# A nanobody against a Bacillus cereus group-specific protein

A glutamate on one of the target's helices sat within reach of all three CDR loops of the starting nanobody. The target was a group-specific protein from the Bacillus cereus group, or possibly one domain of it. All structures and binding effects described here were computed, not measured in a laboratory.

Target sequence: MELYSFLEGEILFDKSGDLKKLKGIAISEFENYRVSSDKVKGISHWLQSSFIKIQSALKANDELKASYIVQTSTWTLLEGIWAINNKPVPPAGSVLKYIKTLSIVPVNFEDYINRLFLGDTKDRIKVAIELIEWVLHK

Starting nanobody: QVQLQESGGGLVQAGGSLRLSCAVSGIKDGSSTMYWYRQAPGKQRELVAIIFDSGSINYADSAKGRFTISRDNTKNTVYLQMDNLKPEDTAVYYCNARDLAENYWGQGTQVTVSS

This is the structural model for those sequences.
């Protein structure tokens, strides 16, 4: 979704007015955005499955599998956080840029994000589990 | 070995308050995410509140605005302050601790709210 690019772009030249029209459409879509019930159900189902699989891997003392599932679930987890805020998900390359602008987030959210991506293996798994549960019960 | 012991339950009139405590012993790697659940007769156990390791808190809709979960790490105790109690809050209340694969339950404390 390129909505964020149009919202933040400065129009330097727009001879036909087409860029101004596109930016106006993007602003309207952003202001009117509502996450669909189907999207919420899909995110919830995915994260519930991930939670169960991470717990099963940890019970089997399979830290590599738990870490793998954490990594493959991270995008859906971020989608869940945006869904809680009722905002469209930014492009993957800019998601961290906009994460600080979210208003409905867990306490110490920046610390959670740092630990999720930069922490050691056990810390990353622990934080992922906590974030998943936070999303699932919000 | 991790042990959880709830206390503070009892009989209270509607509109009253109770404070539940969950004393936690045996946790070695710092704090864990702590939960309060409740189970009314004939109903499924339901989540009431979560306090995460970070201090973040989630409440079930039925608890919002009336219940407050908190933690005192110097006493290794988690609390549930329940205000403006209603007869539908009558249940056995359980604390639960989870840390990675470890999942521990207390034995429960009865809360009865009379009309």
């Amino acid at each position: 979704m390129e909505l964020y690019s149009f919202l933040e772009g400065e129009i330097l030249f727009d001879k036909s007015g087409d860029l101004k029209k596109l930016k106006g459409i993007a602003i309207s879509e952003f202001e009117n955005y509502r996450v669909s019930s189907d999207k919420v159900k899909g995110i919830s189902h995915w994260l519930q499955s991930s939670f169960i699989k991470i717990q099963s891997a940890l019970k089997a003392n399979d830290e590599l599998k738990a870490s793998y599932i954490v990594q493959t679930s991270t995008w859906t987890l971020l989608e869940g956080i945006w869904a809680i805020n009722n905002k469209p998900v930014p492009p993957a390359g800019s998601v961290l840029k906009y994460i600080k602008t979210l208003s409905i987030v867990p306490v110490n959210f920046e610390d959670y994000i740092n630990r999720l991506f930069l922490g050691d293996t056990k810390d990353r798994i622990k934080v992922a589990i906590e974030l998943i549960e936070w999303v699932l019960h919000k | 070995q991790v042990q959880l012991q709830e206390s503070g339950g009892g009989l209270v009139q509607a509109g009253g308050s109770l404070r539940l405590s969950c004393a936690v012993s045996g946790i070695k790697d710092g704090s864990s995410t702590m939960y309060w659940y409740r189970q009314a007769p004939g109903k499924q156990r339901e989540l009431v509140a979560i306090i995460f390791d970070s201090g973040s808190i989630n409440y079930a809709d039925s608890a919002k605005g009336r219940f407050t979960i908190s933690r005192d790490n110097t006493k290794n105790t988690v609390y549930l302050q329940m205000d403006n109690l209603k007869p539908e809050d009558t249940a056995v209340y359980y604390c639960n601790a989870r840390d990675l694969a470890e999942n521990y339950w207390g034995q429960g404390t009865q809360v009865t709210v009379s009309s």

Numbering runs sequentially along each chain, not by an antibody scheme. The glutamate was target Glu133. Each trial was made on, and compared with, the best design so far, called the working design.

## CDR2 and the loop around target Pro106

Trial 1 changed Ser56 to Ala in CDR2 and Glu102 to Asp in CDR3. Ser56 had rested against target Pro106 and Val107 and hydrogen-bonded to the Val107 backbone, while Glu102 had no lasting contact. The variant was predicted to be a better binder than the start and became the working design.

Ala56 kept only the Pro106 contact, and Asp102 remained unengaged. Binder Ile50 now met target Glu133, binder Ser54 formed a backbone hydrogen bond with target Asn108, and binder Asn58 lay against target Trp134. CDR2 may have settled more closely, but neither substitution could be credited alone.

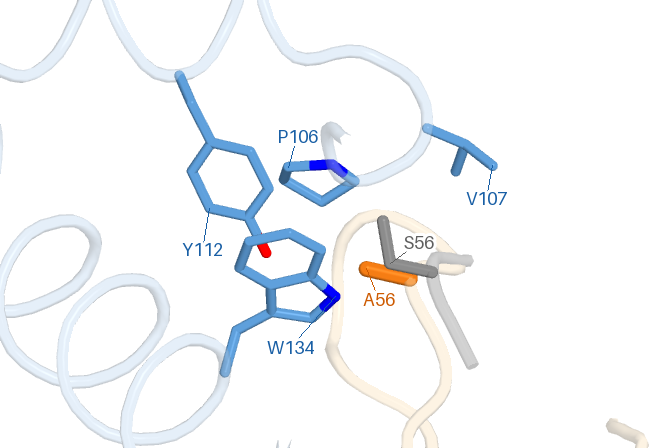
Ser56 to Ala near target Pro106, Val107, Tyr112 and Trp134, with the old side chain in gray, the new one in orange and target residues in blue. Dashes in these pictures mark polar contacts in a single prediction; only those that persist from model to model count as bonds in the text.

Trial 2 changed Ala56, which lay against target Pro106, to Val. Introducing valine sharply decreased the predicted affinity, and alanine stayed. No reliable binding pose emerged. Since serine and alanine had both fitted, the space was probably too tight for a branched side chain.

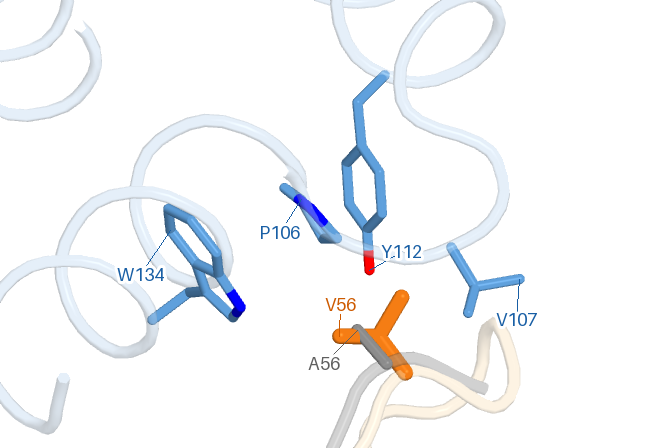
Ala56 to Val near target Pro106, Val107, Tyr112 and Trp134.

Trial 3 changed Phe52 to His. This CDR2 ring had covered target Glu130, Glu133 and Trp134. Placed in the working design, histidine shifted predicted binding very unfavorably and was dropped. The complex could not be modelled with confidence. The smaller, more polar ring may have given up hydrophobic contact that this design depended on.

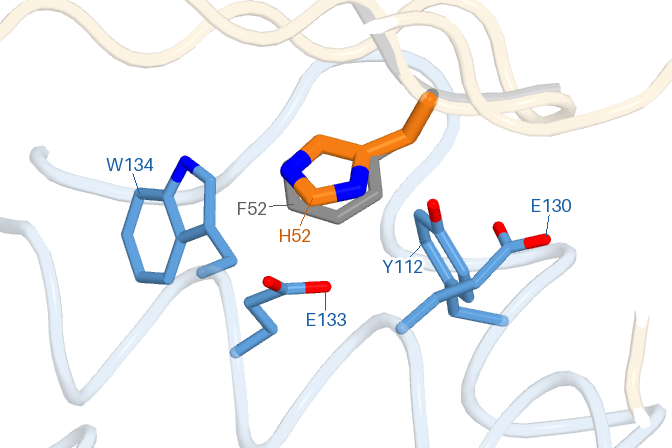
Phe52 to His, overlaid on the earlier design's pose, with target Glu130, Glu133 and Trp134.

## CDR3 beside target Leu58

Trial 4 changed Ala101, which touched target Leu58 and Lys59, to Tyr. Predicted engagement of the target intensified, and Tyr101 joined the working design. The tyrosine lost the Lys59 contact but lay against Leu58 and hydrogen-bonded to target Glu63. It probably suited a hydrophobic patch with a charged rim, offering a ring to the patch and a hydroxyl to the rim.

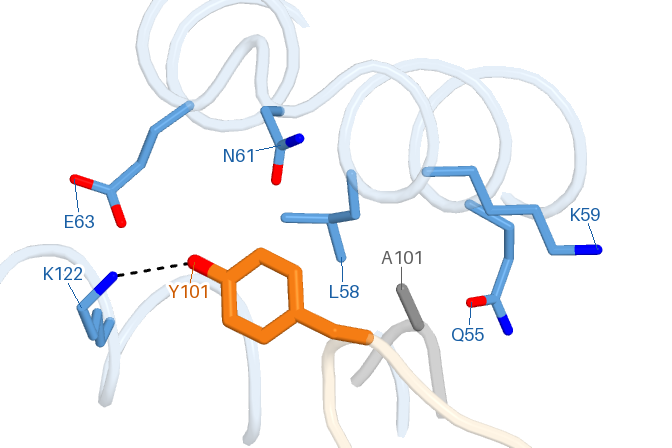
Ala101 to Tyr near target Leu58, Lys59, Glu63 and Lys122.

## The CDR2 turn near target Val107

Trial 5 changed Gly55, which only grazed target Val107, to Ile. Bearing isoleucine, the binder was predicted to bind far less strongly, so glycine remained. No dependable pose was found. A bulky, branched side chain may have crowded the target loop or distorted the CDR2 turn.

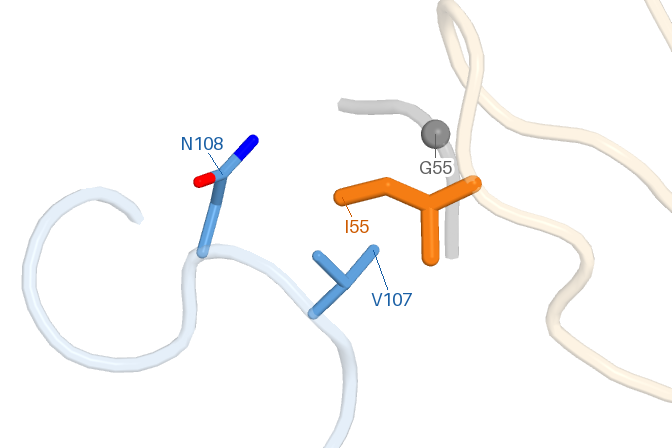
Gly55 to Ile, overlaid on the earlier design's pose, with target Val107 and Asn108.

Trial 6 changed the same Gly55, at the edge of target Val107, to Pro. The modelled complex was about equally stable, and the substitution was not adopted. Proline just brushed target Val107 and Asn108. That such a rigid residue was tolerated suggested that isoleucine's problem had been its shape or bulk, rather than the loss of glycine's flexibility.

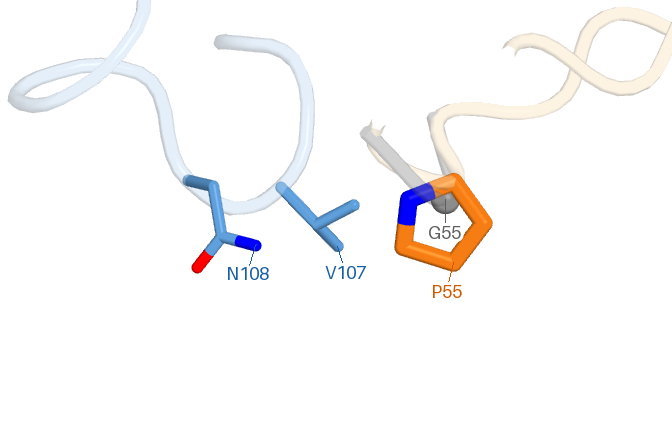
Gly55 to Pro near target Val107 and Asn108.

## The acidic face at target Glu130 and Glu133

Trial 7 changed Arg98 to Ser in CDR3. The arginine had formed a salt bridge with target Glu133. The variant was predicted to be a much worse binder than the working design and was set aside. It had no convincing pose, probably because short, neutral serine could neither reach the glutamate nor balance its charge.

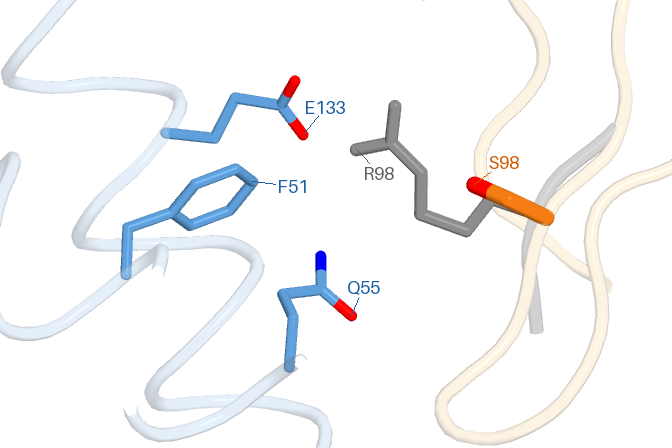
Arg98 to Ser, overlaid on the earlier design's pose, with target Phe51, Gln55 and Glu133.

Trial 8 changed Phe52 to His again, now in a binder carrying Tyr101. The phenylalanine still lay over target Glu130, Glu133 and Trp134. Introducing histidine increased the predicted affinity, and His52 was carried forward.

His52 stayed against both glutamates but left Trp134. Binder Ser54 exchanged its hydrogen bond to target Tyr112 for bonds to target Arg115 and Glu130. A polar ring plausibly suited these acidic neighbors. Only Tyr101 distinguished this variant from that of trial 3, so a firmer CDR3 hold may have let CDR2 rearrange, though the contacts did not establish this.

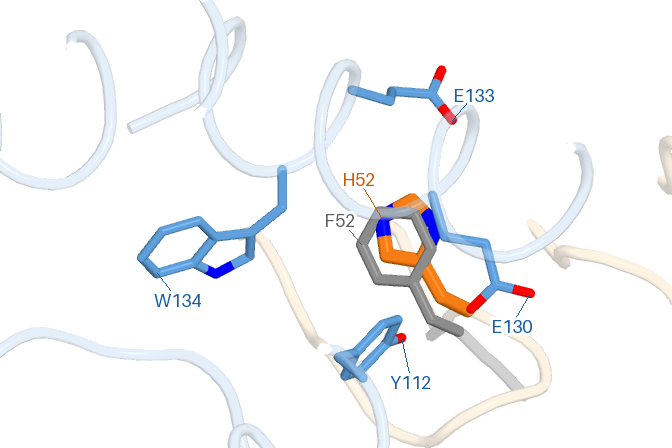
Phe52 to His near target Tyr112, Glu130, Glu133 and Trp134.

Trial 9 changed Ile50 to Asn and Arg98 to Gly. Ile50 had leaned on target Glu133 and His137, and Arg98 had paired with Glu133. Together they shifted predicted binding very unfavorably, and neither was kept. No trustworthy pose resulted. Losing the salt bridge may have been enough, as trial 7 suggested, so the effect of Asn50 remained unknown.

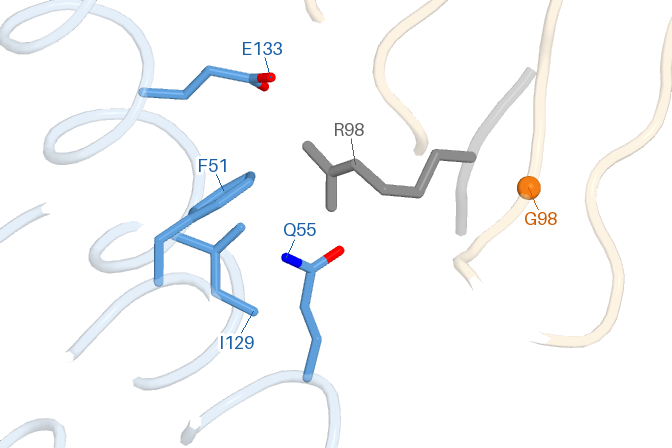
Arg98 to Gly, overlaid on the earlier design's pose, with target Gln55, Ile129 and Glu133.

Trial 10 changed Ser54 to Thr and Arg98 to Met. Ser54 had touched target Tyr112 and hydrogen-bonded to target Asn108, Arg115 and Glu130, while Arg98 held Glu133. Predicted engagement waned steeply, and the working design stood. The binder could not be placed with confidence. Methionine is long but uncharged, so the result was consistent with a need for positive charge at position 98, although Thr54 may have contributed.

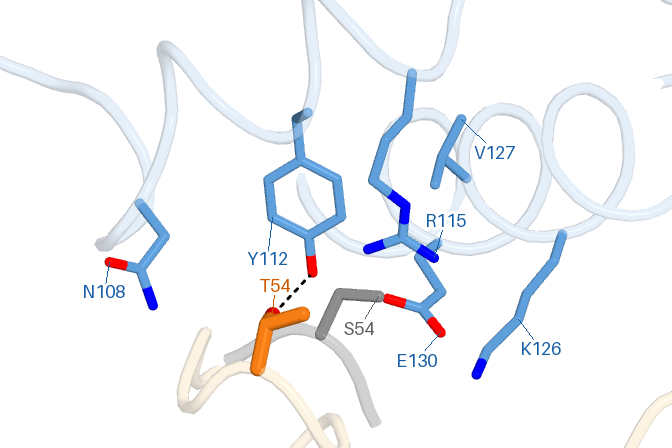
Ser54 to Thr near target Asn108, Tyr112, Arg115 and Glu130.

Trial 11 changed Ser54 alone to Gly, removing the side chain that met target Tyr112, Arg115 and Glu130. The binder was predicted to bind with about the same strength, and serine was retained. Gly54 kept the backbone hydrogen bonds to target Asn108 and Glu130, and binder Gly55 gained one to target Tyr112. The backbone apparently did much of the work here.

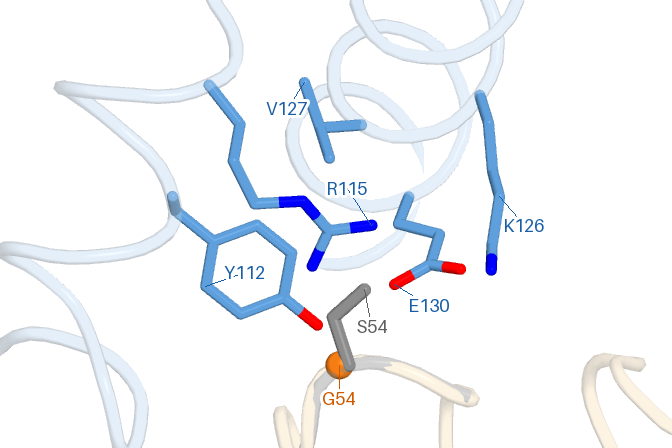
Ser54 to Gly near target Tyr112, Arg115 and Glu130.

## CDR3 beside target Gln55

Trial 12 changed Asn103, which had no persistent target contact, to Tyr. The modelled complex was more stable, and Tyr103 entered the working design. The tyrosine lay against target Gln55 and hydrogen-bonded to it, while binder Asp102 gained a salt bridge with target Lys59. The longer side chain probably bridged a gap that asparagine could not, steadying its neighbor as well.

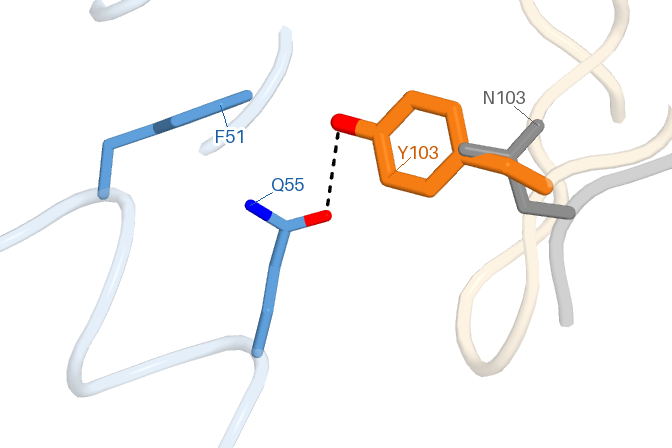
Asn103 to Tyr near target Phe51 and Gln55.

## The loops along the helix from target Lys122 to Glu133

Trial 13 changed Thr33 to Tyr in CDR1. The threonine had made only glancing contact with target Glu130 and Glu133. The variant was predicted to be a far worse binder and was discarded. No credible pose was obtained. Light contact did not necessarily mean spare room, and the large ring probably collided with the helix.

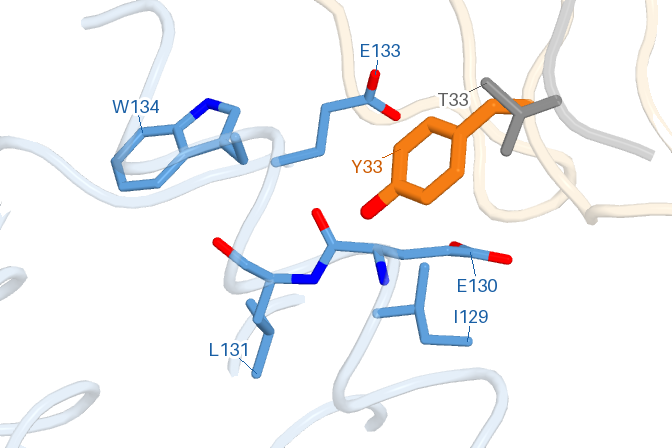
Thr33 to Tyr, overlaid on the earlier design's pose, with target Ile129, Glu130, Glu133 and Trp134.

Trial 14 changed Ser54 to Arg and Tyr101 to Phe. Ser54 had sat among target Asn108, Tyr112, Arg115 and Glu130. Tyr101 had rested on target Leu58 and by now hydrogen-bonded to target Lys122. Introducing the pair greatly decreased the predicted affinity, and both were dropped.

The pose was too uncertain to interpret. Arginine may have been too large, or repelled by target Arg115, and phenylalanine lacked the hydroxyl for Lys122. The two effects could not be separated.

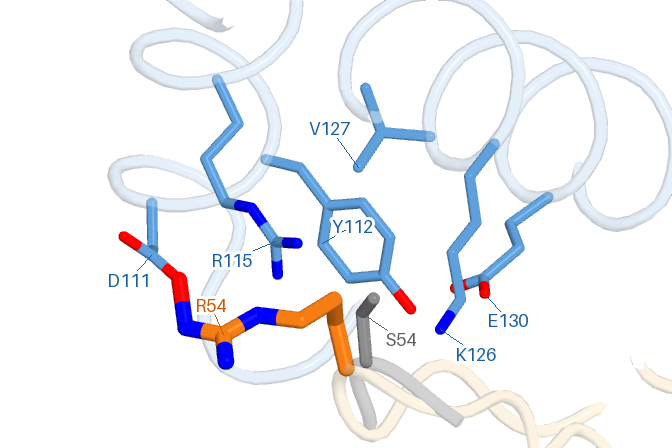
Ser54 to Arg near target Tyr112, Arg115, Lys126 and Glu130.

Trial 15 changed Leu100 to Gln in CDR3. The leucine had nestled against target Leu58 and Lys126. Glutamine shifted predicted binding very unfavorably, so leucine stayed. No well-defined complex formed in the model. A polar amide was probably a poor match for Leu58 and the hydrocarbon stem of the lysine.

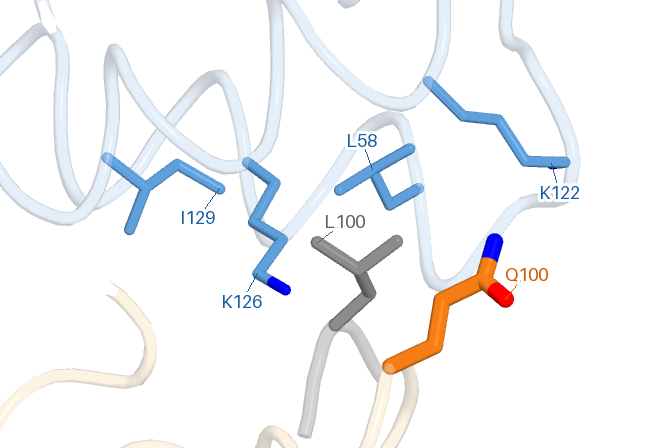
Leu100 to Gln, overlaid on the earlier design's pose, with target Leu58, Lys126 and Ile129.

Trial 16 changed Tyr35 to Asp in CDR1. The tyrosine had pressed against target Glu133 and hydrogen-bonded to it. Predicted engagement waned markedly, and the substitution was not kept.

Asp35 made no lasting contact. CDR3 also loosened, as binder Leu100, Tyr101 and Asp102 let go of target Lys126, Lys122 and Lys59, respectively. A short acid facing a glutamate probably replaced a hydrogen bond with repulsion, unsettling the wider interface.

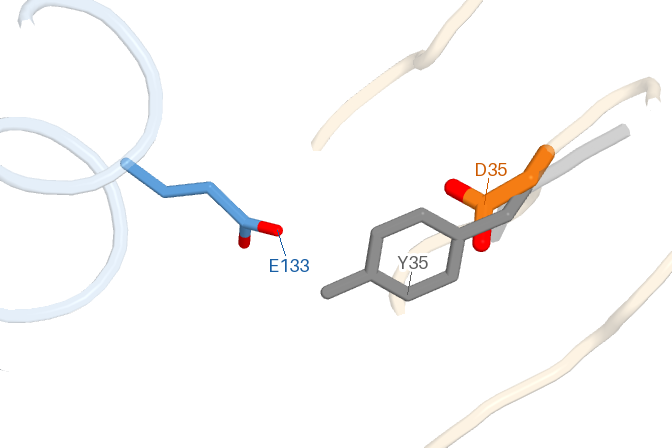
Tyr35 to Asp near target Glu133.

## The interface as a whole

The best design came from trial 12 and carried Phe52 to His, Ser56 to Ala, Ala101 to Tyr, Glu102 to Asp and Asn103 to Tyr. It was predicted to bind far better than the start, with a confidently modelled interface.

Final nanobody: QVQLQESGGGLVQAGGSLRLSCAVSGIKDGSSTMYWYRQAPGKQRELVAIIHDSGAINYADSAKGRFTISRDNTKNTVYLQMDNLKPEDTAVYYCNARDLYDYYWGQGTQVTVSS

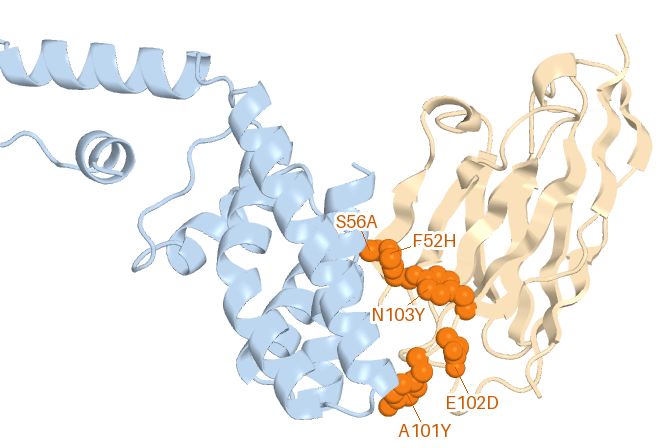
The final complex, with the target in pale blue, the binder in pale orange and the side chains that differ from the start as orange spheres.

The predictions favored a binder that met target Glu133 with a positive charge and an aromatic hydrogen-bond donor, here Arg98 and Tyr35. At target Leu58 they favored hydrophobic Leu100 and the ring of Tyr101. Binder Tyr103 extended the interface to target Gln55, with Asp102 then pairing with target Lys59. In CDR2 they favored compact residues at positions 54 to 56, and His52 against the glutamates, but only once Tyr101 was present.

They disfavored removing the charge at binder position 98, placing an acid at 35 or a polar side chain at 100, and adding bulky or branched side chains at 33, 55 or 56.